Target, a nuclease from unclassified Hydrogenophilales: MDATNTQHKIRLAGIDSPEKSQPFGQVCKKSLSDLAYDHVASVESTKLDRYGRVIGKVLVNGQDVNLQQVRRGCGWHYKKYQNEQILDDRLIYNAAEESARASKVGLWADHEPVPPWEWRKVRRK

Starting design, a 67-residue minibinder: GSDDRLIRLRFTFREKDMSREQVRARVVAEAEEIFRQFPGATSAELDGHLRRADGRIVPVAKLRLTR

Predicted starting complex, target first:
Amino acid sequence: MDATNTQHKIRLAGIDSPEKSQPFGQVCKKSLSDLAYDHVASVESTKLDRYGRVIGKVLVNGQDVNLQQVRRGCGWHYKKYQNEQILDDRLIYNAAEESARASKVGLWADHEPVPPWEWRKVRRK
Amino acid sequence: GSDDRLIRLRFTFREKDMSREQVRARVVAEAEEIFRQFPGATSAELDGHLRRADGRIVPVAKLRLTR
């Protein structure tokens, strides 16, 4: 009974973000928190993932927080999660990731960034 | 106010996927983790809503917490 095991209760639809233990994980968690403080964050969800996390698009003042995380280099636009998104979002998120990569922002400043889905395969704990 | 580090989360779930009781339980579960997810917060407000088939959004649960 490890009550200190961190639970990520909200999963941002269409993106995969660095794990807490992964490089940039704490920075990106803080980035997400900074977007949400002192505002109303609306979580539009249609389902839970297999781990019981709420999958949703988070909006603050009409702004898509999921997209802002991609723009800041705090999220991968992960092709396997695209079915969680409407088509317009898929195109916008793809362009945002390409721009973040080209500008080397956030996680893209790393020479060899490891995607979170690969990180989980090696360091599942 | 802006002096308080308040987190306000408004969840909207589809009525066909979740009952009112399930929404209430989910909001409580999210509340149990809120200050771990947002360690800078001094208070939190969590609202749970259901979206009906006709598009109307109905409130189901509201929790307010301070640390």

The site examined on the target included a stretch of strand (A41 to S45), the loops flanking it (Y37 to V40, and T46 and L48), loop residues H8 to I10 and Y51 to V54, and helical residues K29, S33 and A36. All structures and effects on binding reported here were computed, and none was measured. Every mutation was made in the binder, on the current lead, which at the outset was the starting design.

E30A with T66S, applied to the starting design, yielded a binder predicted to be looser. The mutations removed a carboxylate from helix 1 and a methyl group from strand 3. Neither parent nor mutant could be placed reliably on the target, so contacts offered no explanation.

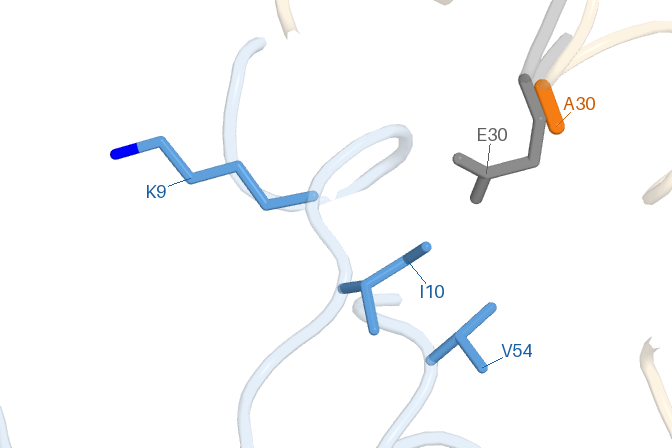
E30A near target K9, I10 and V54, with the old side chain in gray, the new one in orange and target residues in blue. Dashes in these pictures mark polar contacts in a single prediction; the discussion ignores those that don't recur across predictions.

Under F13R and F38H, predicted binding was worse. Phenylalanines in strand 1 and in a loop gave way to more polar residues. Lost hydrophobic surface may have mattered, but the placement was again uncertain and the two effects could not be separated.

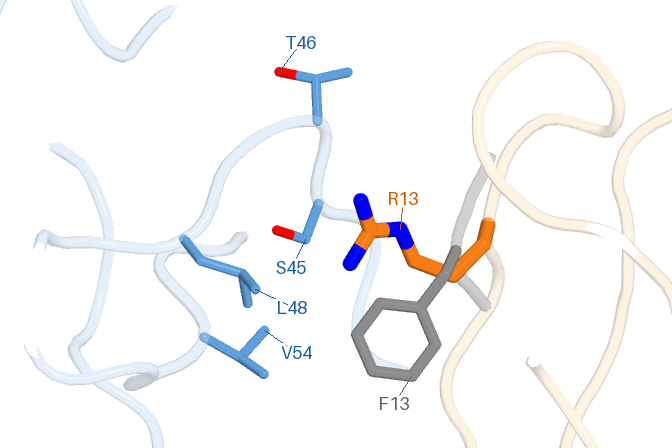
F13R with target S45, T46, L48 and V54.

I7E with R10H, when compared with the current lead, produced looser modelled binding. Both changes made strand 1 less positive, and I7E also removed a branched side chain suited to strand structure. With no dependable binding mode, the cause remained unknown, and the starting design was retained.

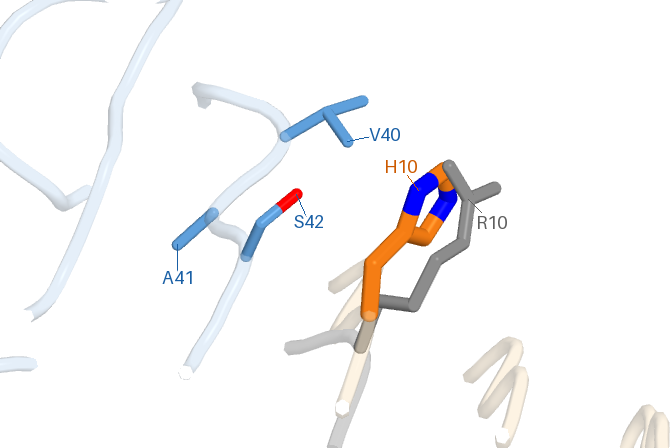
R10H with target V40, A41 and S42.

For T12I with R26A, tighter binding was computed, and the binder now took up a defined position on the target. In strand 1, the backbone of I12 hydrogen-bonded to the backbone of target V43 and S45, pairing the two strands. In helix 1, A26 rested against target L48. Isoleucine may have steadied the strand, while alanine may have fitted beside a leucine better than a long, charged arginine did. Neither mutation was tested alone, and both were carried forward.

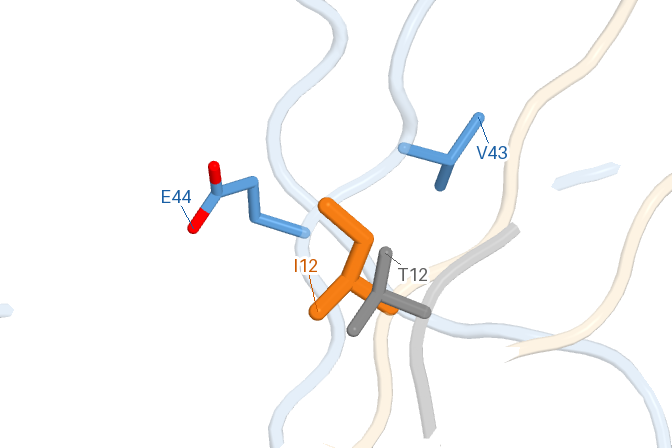
T12I with target V43 and E44.

With L9R and G40E in place, the binder was expected to bind less well. L9, in strand 1, had only grazed target I10 and A41, and the backbone of loop residue G40 had hydrogen-bonded to target Y37. The mutant had no reliable placement. A charge beside nonpolar residues, or the loss of glycine's flexibility, could have been responsible, and the pair was discarded.

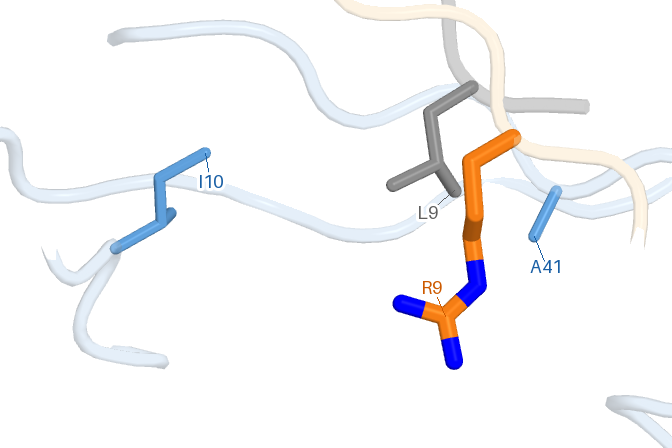
L9R with target I10 and A41.

A29R, applied to the current lead, yielded a binder predicted to be tighter. A29, in helix 1, had made no lasting contact, whereas the longer arginine reached target G52. Neighboring binder residue E30 gained contact with target V54 and a hydrogen bond to its backbone, although A26 lost its contact with target L48. The helix appeared to have settled against this target loop, where glycine leaves room for an incoming side chain. A29R was kept.

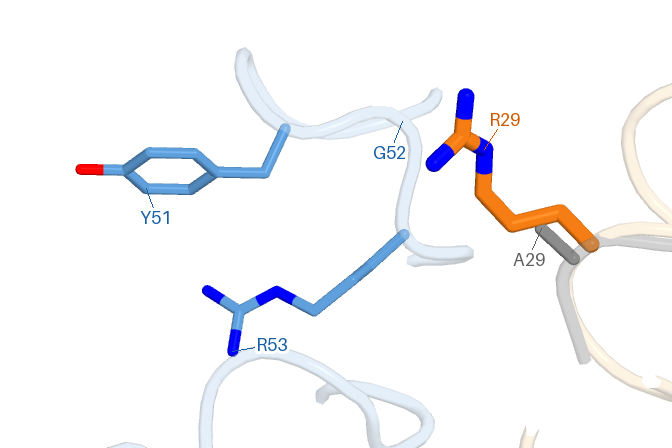
A29R with target Y51, G52 and R53.

Under G1H, modelled binding was essentially unaffected. Neither residue at the binder's N-terminus engaged the target persistently. Elsewhere, binder E30 gained contact with target H8, while binder Q37 lost its hydrogen bond to the backbone of that residue. The current lead was unchanged.

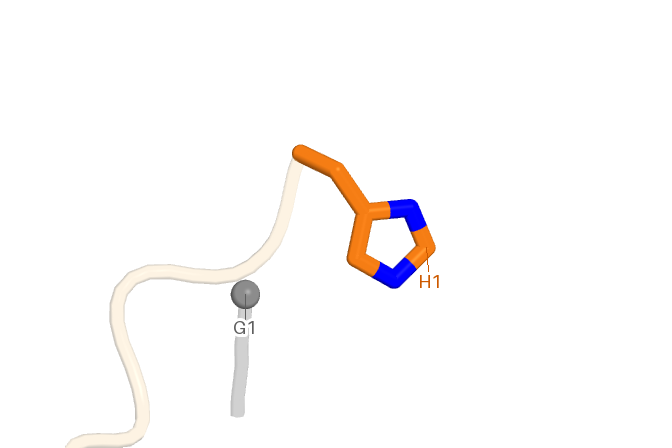
G1H, with the old binder laid onto the new pose and no target residue near enough to be drawn.

L9P with F11I, when compared with the current lead, produced far looser predicted binding. L9 had lightly brushed target I10 and A41, while F11 had lain against the nonpolar patch of target I10, V43 and V54. The mutant could no longer be positioned with confidence. Proline lacks an amide hydrogen and tends to disrupt strands, and isoleucine may have covered the patch less well than a phenyl ring. Either could have accounted for the loss, and neither was kept.

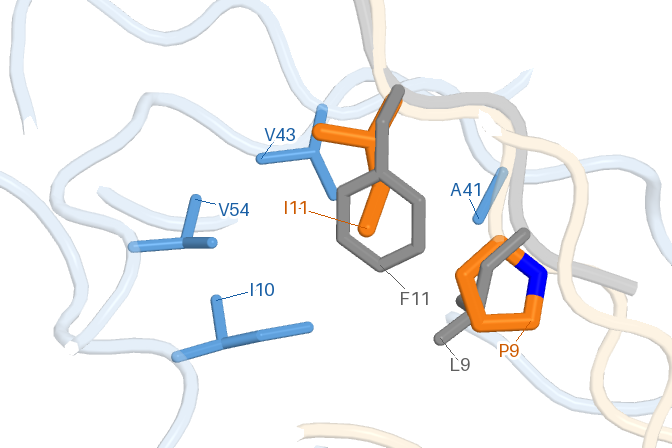
F11I and L9P with target I10, A41, V43 and V54.

For D3P with E30V, much weaker binding was computed. Position 3, in a loop, stayed clear of the target in both designs. V30 met target I10 but gave up the glutamate's contact and hydrogen bond with target V54. Binder E33 and Q37 also lost their interactions with target H8. Valine cannot hydrogen-bond through its side chain and is poorly suited to helices, making it the likelier cause, though it was not isolated. The mutant was rejected.

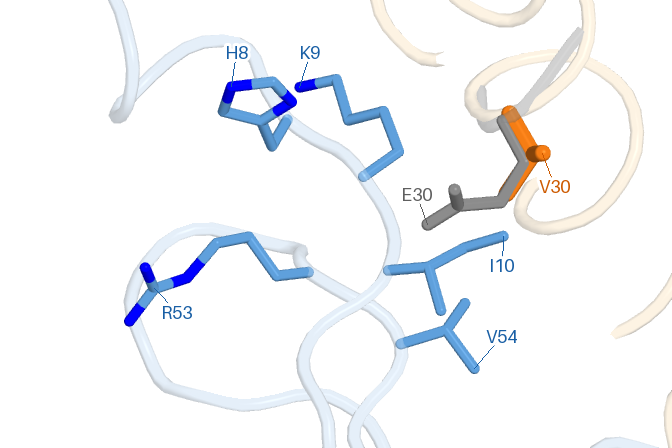
E30V with target H8, K9, I10, R53 and V54.

With F11H in place, the binder was expected to bind far less well. The phenylalanine had covered target I10, V43 and V54, and with histidine no trustworthy binding mode remained. Because this mutation stood alone, it pointed directly to the importance of position 11. A smaller, polar ring probably made a poor partner for these aliphatic side chains, and F11 was retained.

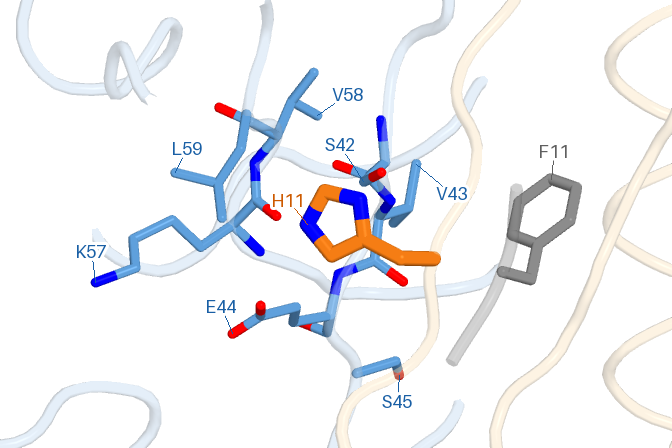
F11H, laid onto the earlier design's pose, with target S42 to S45 and K57 to L59.

R5H, applied to the current lead, yielded a binder predicted to be tighter. R5, at the start of strand 1, had formed no stable contact. H5 lay against target Y37 and D38 and hydrogen-bonded to D38, and the backbone of binder L6 also gained a hydrogen bond to D38. The compact ring seemed to fit this loop better than the flexible arginine, despite the latter's charge complementarity with aspartate. R5H was carried forward.

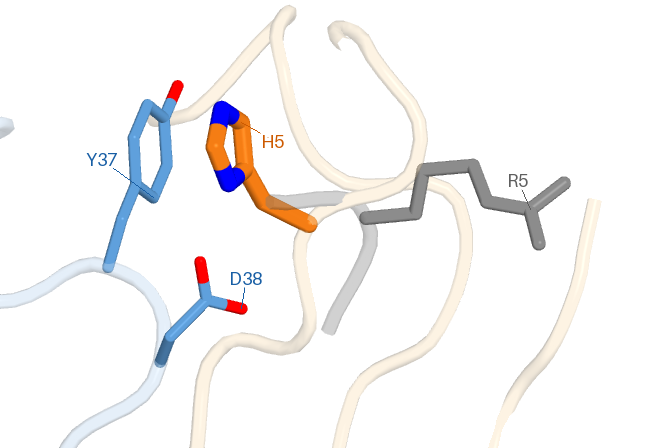
R5H with target Y37 and D38.

Under R14P, predicted binding was much worse. R14, at the far end of strand 1, had leaned on target T46, which proline only skimmed. A new hydrogen bond involving the backbone, between binder R36 and target K29, did not compensate. Proline may have distorted the binder's backbone close to the strand pairing, and the mutation was dropped.

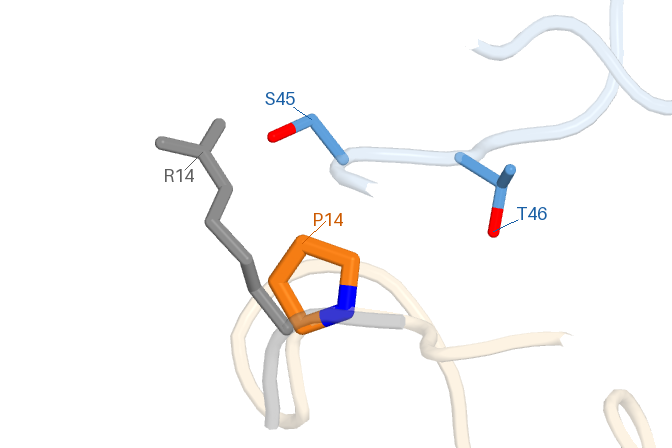
R14P with target S45 and T46.

P39V, when compared with the current lead, produced roughly equivalent modelled binding. Loop residue P39 had been in marginal contact with target Y37. V39 nestled against target K29, K30 and S33 and made backbone hydrogen bonds with target S33 and Y37, while binder R36 gained one with target K29. However, binder H5 and L6 lost interactions with target D38. Gains at the target helix apparently offset losses at the loop, and P39 stayed.

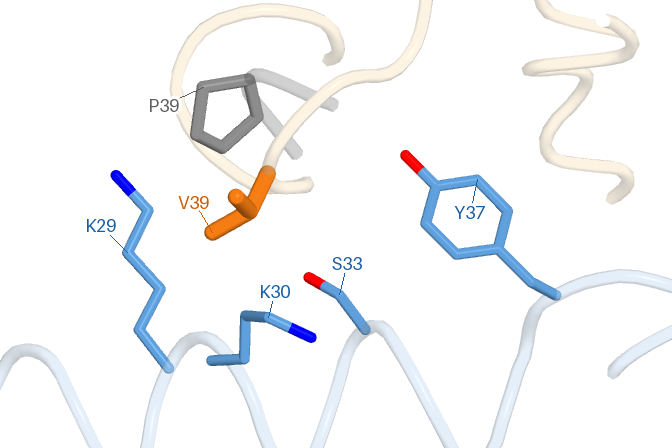
P39V, with the old binder laid onto the new pose, beside target K29, K30, S33 and Y37.

For L6V with R36D, tighter binding was computed. V6 preserved the backbone hydrogen bonds that L6 had made with target D38. In helix 1, R36 had lacked a consistent partner, and D36 came just within reach of target K29. Binder I12 lost a contact with target E44. These small shifts did not clearly explain the gain. Valine's preference for strands or a negative charge near the lysine might have helped, and both mutations were kept.

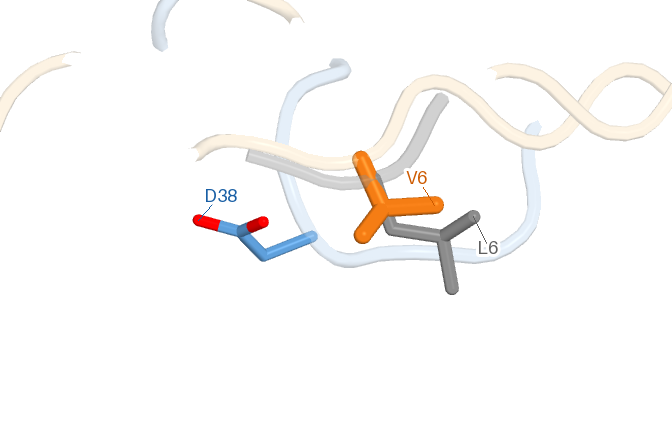
L6V with target D38.

With I7L and R14P in place, the binder was expected to bind less well. Position 7, in strand 1, exchanged contact with target A36 for contact with target Y37, and binder F38 gained a backbone hydrogen bond with the same tyrosine. P14 maintained contact with target T46 this time, suggesting that any cost of proline lay in the backbone rather than in that contact alone. The contribution of I7L was unresolved, and the pair was set aside.

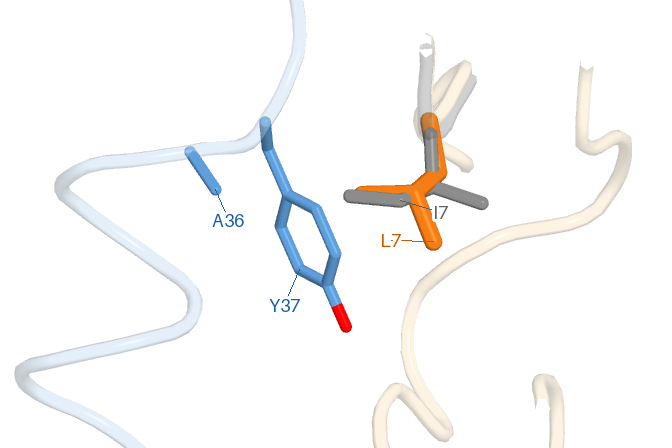
I7L with target A36 and Y37.

E30V with D47T, applied to the current lead, yielded a binder predicted to be looser. V30 again touched target I10 in place of the glutamate's contact and hydrogen bond with target V54, and binder R29 lost contact with target G52. Position 47, in strand 2, remained away from the interface. The repeated pattern with a different accompanying mutation strengthened the inference that E30 anchored the helix. Neither change was adopted.

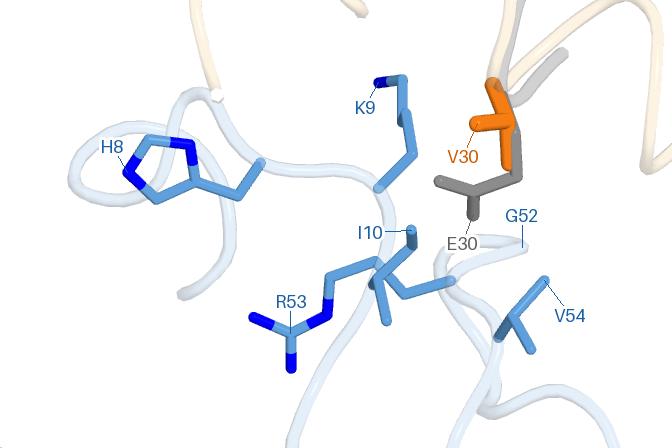
E30V with target H8 to I10 and G52 to V54.

Under V6R, predicted binding was worse. The backbone hydrogen bonds with target D38 persisted, but the arginine formed no salt bridge with it, and binder P39 lost contact with target K29. The local contacts did not explain the decline, although arginine may have supported the strand less well than valine. V6 was retained.

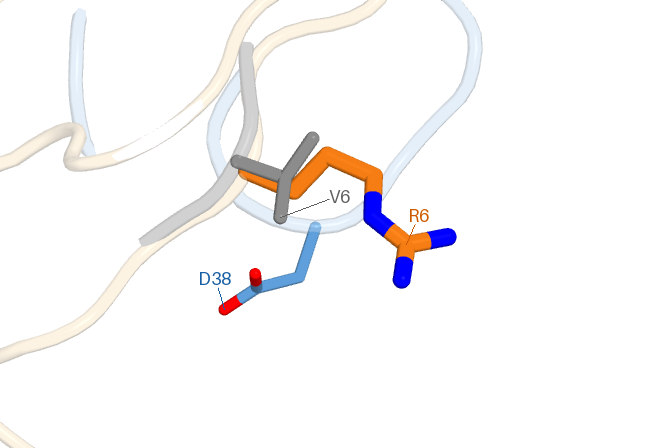
V6R with target D38.

The best design overall combined R5H, L6V, T12I, R26A, A29R and R36D. It had a confidently modelled interface and was predicted to bind far better than the starting design.

Final design: GSDDHVIRLRFIFREKDMSREQVRAAVVREAEEIFDQFPGATSAELDGHLRRADGRIVPVAKLRLTR

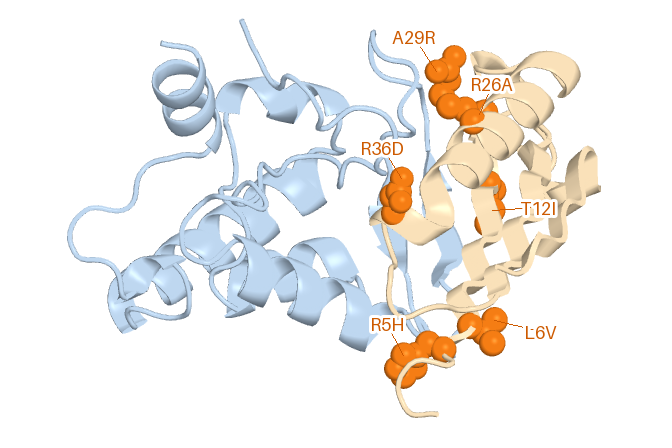
The whole final complex, with the target in pale blue, the binder in pale orange and side chains that differ from the start as orange spheres.

Taken together, the predictions favored a binder that paired a strand with the target's own. The backbones of binder V6, R8, R10 and I12 hydrogen-bonded along target D38, A41, V43 and S45, and strand-forming, branched side chains at positions 6 and 12 each appeared in a favorable double mutant. The clearest side-chain preference was for a large nonpolar ring at position 11, where phenylalanine covered target I10, V43 and V54, with binder F13 alongside on target S45 and V54. At the strand's ends, the predictions favored histidine at position 5, against target Y37 and D38, and arginine over proline at position 14, against target T46.

Helix 1 supplied the other face of the modelled interface. The favored arrangement had a small residue at position 26 against target L48, a long arginine at 29 reaching target G52, and glutamate at 30 hydrogen-bonding to the backbone of target V54. Binder E33 and Q37 engaged the target's H8 to I10 loop, and binder D36 lay near target K29, though its individual benefit was unproven. The predictions argued against proline in strand 1, a polar ring at position 11, arginine at position 6 and, less directly, replacing E30 with a nonpolar residue. Added contacts brought no predicted advantage when those with target D38 were given up in exchange.